# Nanobody mutations at a charged helical surface of a HEPN domain

The site on the target, a MAE-28990/MAE-18760-like HEPN domain-containing protein from Hyphomonadaceae, posed a problem of mixed chemistry. Its helices and loops were rich in carboxylates, interspersed with arginines and hydrophobic side chains. A binder covering such a surface must compensate for the water it strips from charged groups.

Target sequence: MPWVSRPPSPETQVEIDNFNTFRGGFLSSFAQIEFTIGRLLARLNDTPPFKGALESVKFRFESRVDAFENFFSTRAELVDLKEEAEYLCSKIRTTYDLRNFLAHGIVRFDVDTGIFTIRRILPAASDPWREIQIEILSEAVNSHLSEMSLFCQRFMYFAREINDEYQLQF

Starting nanobody (VHH): QVQLVESGGGLVRTGGSLRLSCAASGSTSRRLPVKWYRQAPGLQREWIATIGRGGEAYYASSVEGRFTGSRENEETVYLYLNNLEPEDTAVYYCEVVSFAEMKDYWGQGTQVTVSS

All structures and changes in binding were computational predictions, and none was checked by experiment. Residues are numbered sequentially along each chain, not by an antibody scheme.

## Round 1: T50Q, E95D, V97K, M102T

In the starting binder, T50 in CDR2 hydrogen-bonded to target Q167. In CDR3, E95 paired with target R160, V97 lay against target Y157 and R160, and M102 covered target Q153, R154 and Y157. Mutating all four gave a large predicted loss. No reliable complex emerged, and the responsible mutation could not be identified.

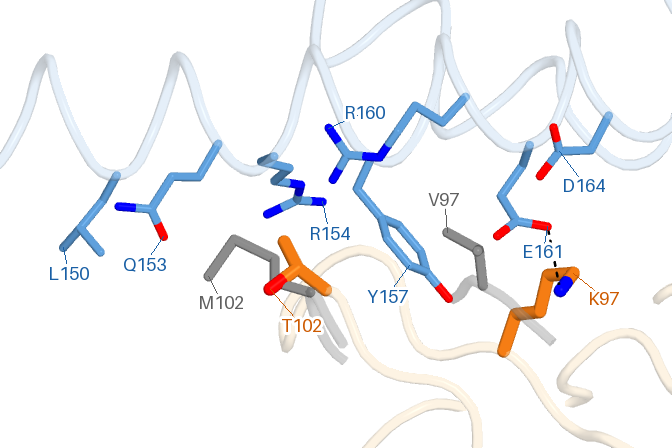
Binder M102T and V97K near target Q153, R154, Y157 and R160, with old side chains gray, new ones orange and target residues blue. Here and below, any dashes link polar atoms that lie close in one sampled model; the text goes by what most predictions agree on, which may be fewer bonds.

## Round 2: R30D, T50V, G52W, R53K

Binder R30 in CDR1 formed a salt bridge with target E161. In CDR2, T50 bonded to target Q167, G52 grazed target E165, and R53 bridged target D80 and E165 while contacting L81 and the E77 backbone. The variant was a poorer predicted binder. Its placement was uncertain, although an aspartate facing target E161 could have been repelled.

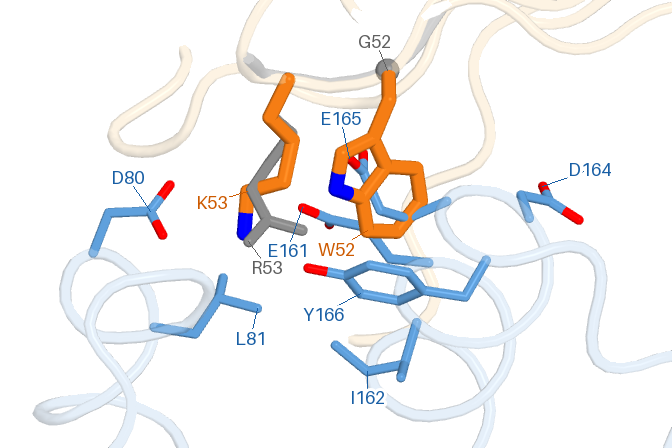
Binder R53K and G52W, overlaid on the earlier design's pose, near target D80, L81 and E165.

## Round 3: G52N, R53V, G54S, Y58I

These CDR2 mutations replaced both glycines bordering target E165, the salt-bridging R53, and Y58, which rested on target Q167. A large predicted loss followed, with no dependable pose. Valine cannot reproduce arginine's charge pairing, which may have contributed.

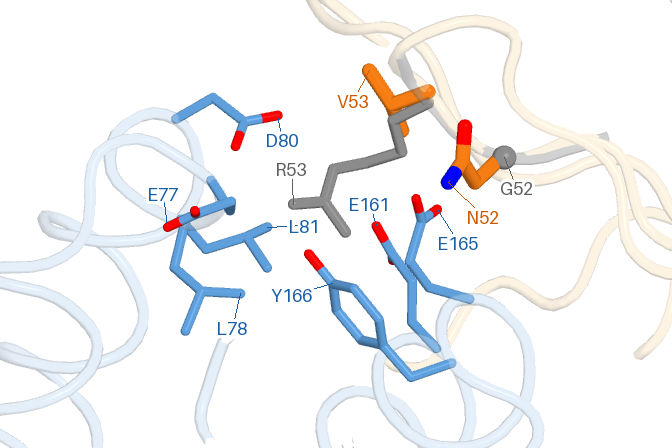
Binder R53V and G52N, overlaid on the earlier design's pose, near target E77, D80 and E165.

## Round 4: V97Y

Binder V97, seated against target Y157 and R160, alone became tyrosine. The result was a much poorer predicted binder that could not be placed reliably. The larger ring may have been hard to accommodate among the CDR3 side chains then surrounding it.

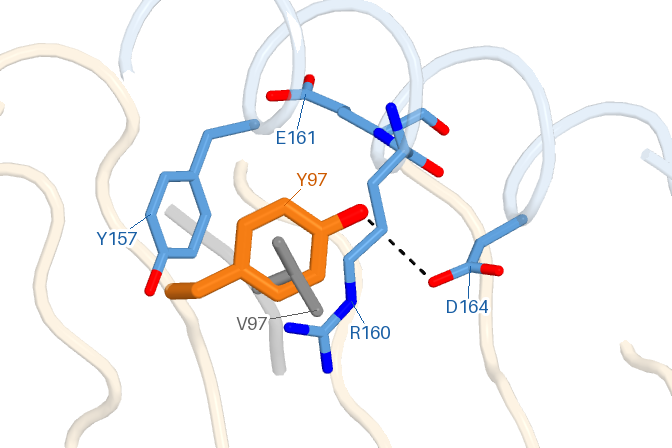
Binder V97Y beside target Y157, R160, E161 and D164.

## Round 5: Y58N, V97F, A100R, K103R

Binder Y58 contacted target Q167, and V97 contacted target Y157 and R160. Further along CDR3, A100 had no stable partner and K103 only brushed target Y157. Together the mutations produced a large predicted loss, leaving the starting nanobody as the best design so far. The geometry was unresolved, but an aromatic at 97 may have met the same difficulty as in round 4.

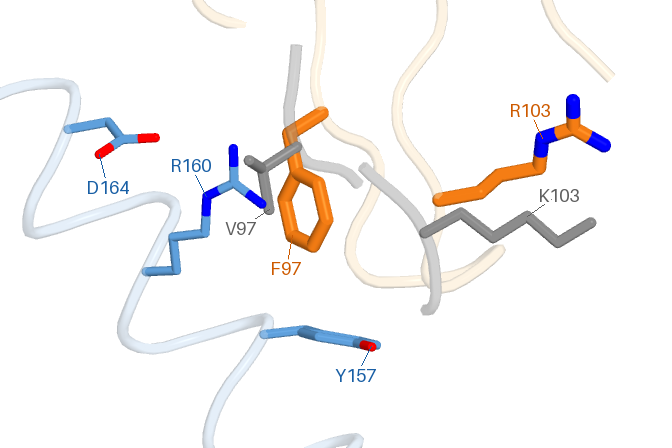
Binder V97F and K103R near target Y157, R160 and D164.

## Round 6: G54R

Arginine replaced binder G54, which had made only glancing contact with target E165. This gave a large predicted gain and became the best design so far. R54 lay against target E77 in a loop. Added surface contact and positive charge near an acidic region probably helped, although no salt bridge appeared.

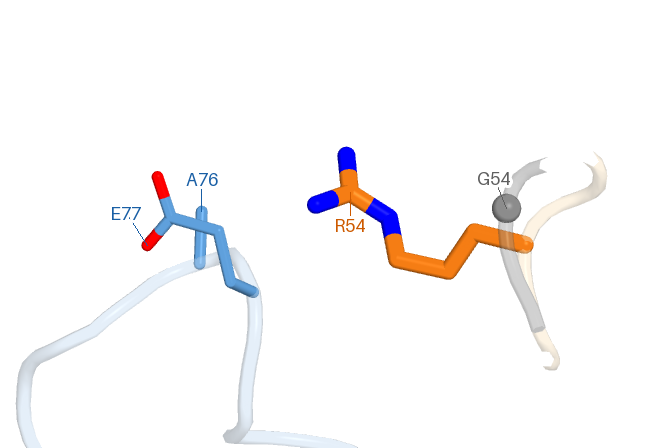
Binder G54R beside target A76 and E77.

## Round 7: R30Y, R53P, E95L, F99L

With G54R carried forward, these mutations removed the binder charges facing target E161 (R30), D80 and E165 (R53), and R160 (E95). They also replaced F99 in CDR3, which nestled among target L81, E84, Y157, F158 and E161. The variant was a far poorer predicted binder, without a trustworthy pose. Losing several salt bridges at once was a plausible cause.

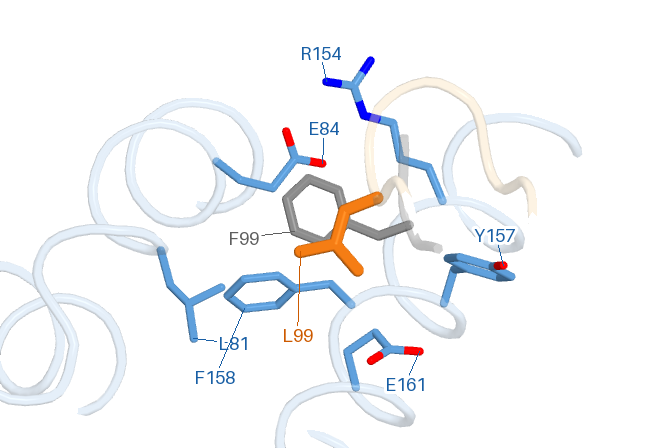
Binder F99L among target L81, E84, Y157, F158 and E161.

## Round 8: R30L, K35S, S98M, K103G

In CDR1, R30 and K35 paired with target E161 and D164, respectively. In CDR3, S98 lightly touched target Y157 and E161, and K103 skimmed the same tyrosine. The predicted loss was large. No convincing complex formed, perhaps because CDR1 no longer offered those carboxylates their counter-charges.

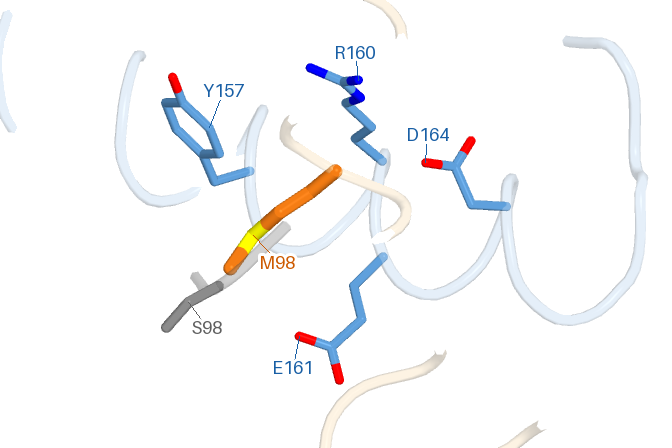
Binder S98M, overlaid on the earlier design's pose, near target Y157, R160, E161 and D164.

## Round 9: F99Y

This mutation added a hydroxyl to binder F99, whose ring contacted target L81, E84, Y157, F158 and E161. It made a poorer predicted binder. Tyrosine kept the same neighbors, so contacts did not explain the loss. One possibility was the cost of burying a polar group beside target L81 and F158.

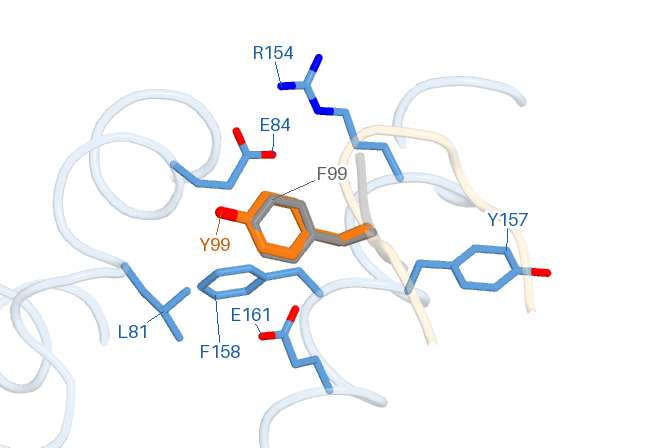
Binder F99Y among target L81, E84, Y157, F158 and E161.

## Round 10: D104S

Binder D104 in CDR3, which formed a salt bridge with target R160, became serine. A predicted loss resulted. S104 scarcely reached R160, suggesting that the carboxylate mattered even with binder E95 available to the same arginine.

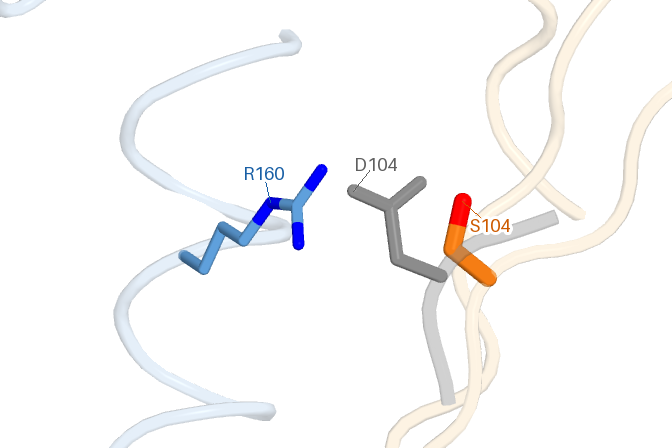
Binder D104S beside target R160.

## Round 11: A100R

Binder A100, lacking any persistent target contact, became arginine. The variant was a better predicted binder, and A100R joined G54R in the best design so far. R100 also lacked a steady partner, leaving the gain unexplained by contacts. Longer-range attraction to the acidic site may have contributed.

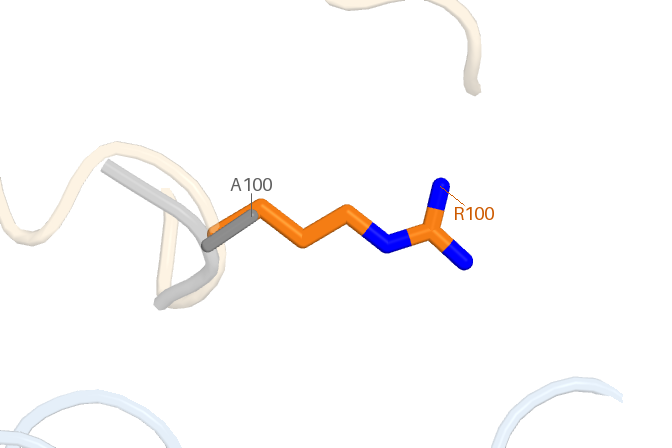
Binder A100R, with no target residue close enough to be drawn.

## Round 12: M102A

Alanine replaced binder M102, which at this stage spanned target L150, Q153, R154 and Y157 and made a backbone hydrogen bond to Y157. The outcome was a predicted loss. A102 retained only the packing against target Q153 and Y157, and elsewhere binder F99 lost a backbone hydrogen bond to target E161. Reduced coverage of the helix was the likely cost.

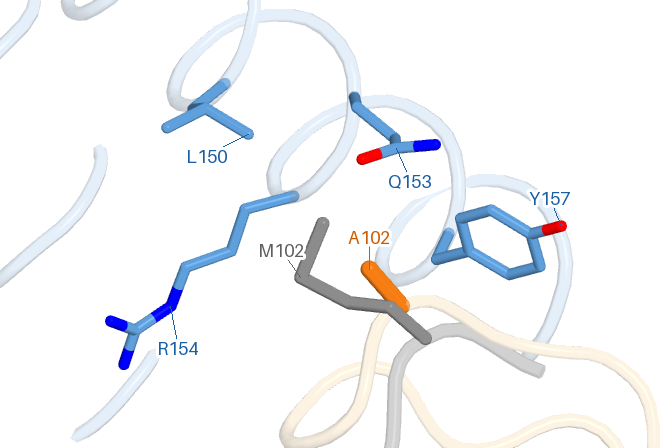
Binder M102A near target L150, Q153, R154 and Y157.

## Round 13: K103Q

Binder K103, in marginal contact with target Y157, became glutamine. Predicted binding was essentially unchanged, and the best design so far was retained. Q103 touched Y157 just as lightly, suggesting that the charge here contributed little.

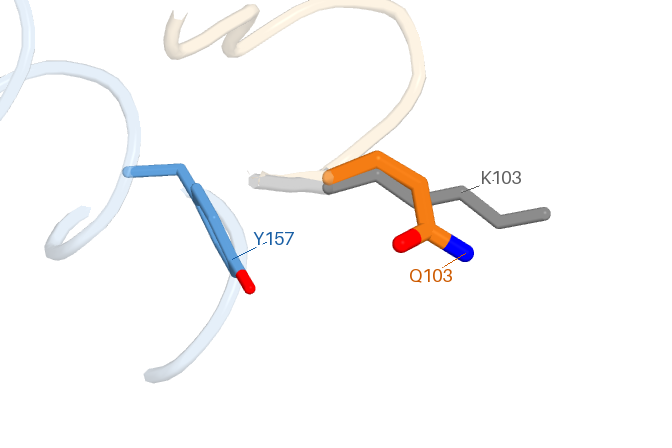
Binder K103Q beside target Y157.

## Round 14: R30N, P33K, K35R, M102I

In CDR1, R30 and K35 paired with target E161 and D164, while P33 rested on target E161 and E165. Binder M102 lay along the target helix from L150 to Y157. Changing all four yielded a much poorer predicted binder with no reliable placement. Disturbed CDR1 charge pairing was possible, but no mutation was tested alone.

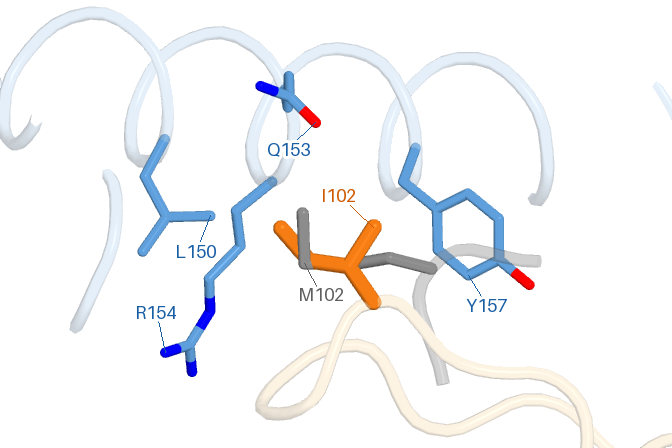
Binder M102I near target L150, Q153, R154 and Y157.

## Round 15: V97Y, F99I, M102A, K103Q

All four CDR3 residues bordered target Y157, K103 only faintly. V97 also touched target R160, F99 occupied the patch around target L81 and F158, and M102 reached target L150, Q153 and R154. The combination gave a predicted gain and became the best design so far.

Y97 packed against target Y157, R160 and E161, hydrogen-bonding to D164 and to the R160 and E161 backbone. I99 kept the phenylalanine's packing partners except target L81, A102 touched target Q153 and Y157, and Q103 stayed peripheral. Elsewhere, binder R54 gained a backbone hydrogen bond to target E165, while framework W47 lost contact with target Q167.

Alone, V97Y and M102A had each brought a predicted loss. Smaller residues at 99 and 102 may have let CDR3 settle so that the tyrosine fitted. However, G54R and A100R had also been added since round 4, so the enabling change was not isolated.

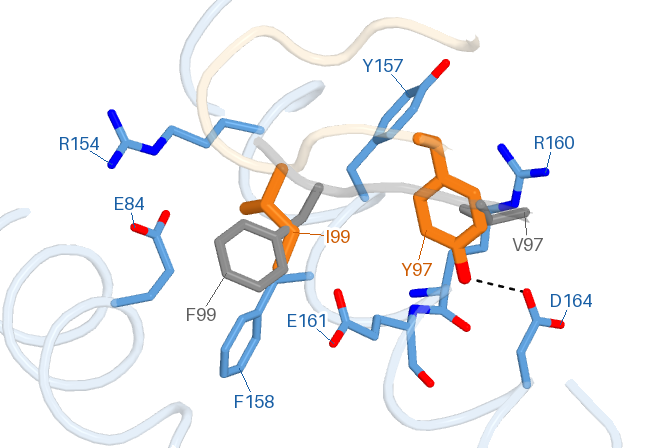
Binder F99I and V97Y near target E84, Y157, F158, R160, E161 and D164.

## The final design: G54R, V97Y, F99I, A100R, M102A, K103Q

The round 15 variant was the best overall and a far better predicted binder than the start.

Final sequence: QVQLVESGGGLVRTGGSLRLSCAASGSTSRRLPVKWYRQAPGLQREWIATIGRRGEAYYASSVEGRFTGSRENEETVYLYLNNLEPEDTAVYYCEVYSIREAQDYWGQGTQVTVSS

Its interface was modelled with confidence. Binder R100 now formed a salt bridge with target E84, although it also lay against the like-charged target R154.

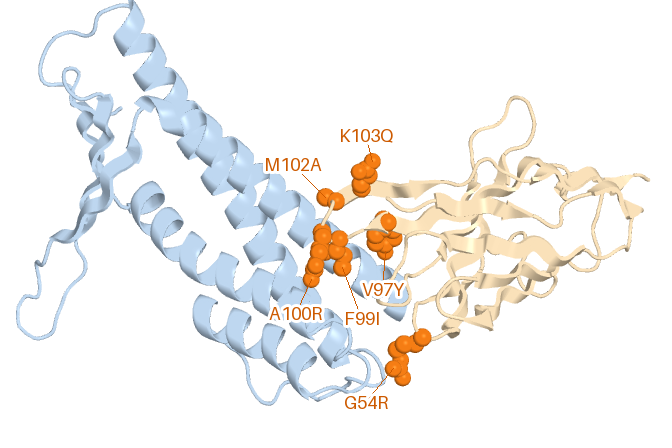
The final complex, with the target pale blue, the binder pale orange and side chains that differ from the start as orange spheres.

## What the target wants from a binder

The predictions favored positive binder side chains facing the target's carboxylates: R30 at E161, K35 at D164, and R53 at D80 and E165. These were mutated only in groups, so their individual importance remained inferred. Arginines at binder positions 54 and 100 each gave a predicted gain alone. Target R160 called for the opposite charge, supplied by binder E95 and D104.

Around target Y157 and F158, the predictions favored a nonpolar residue at binder position 99 and side chains whose sizes suited one another. V97 went with F99 and M102, whereas the hydrogen-bonding Y97 was favored alongside I99 and A102. Position 103 accepted lysine or glutamine. The predictions argued against removing salt bridges, adding a hydroxyl to the ring at 99, and enlarging 97 or trimming 102 in isolation.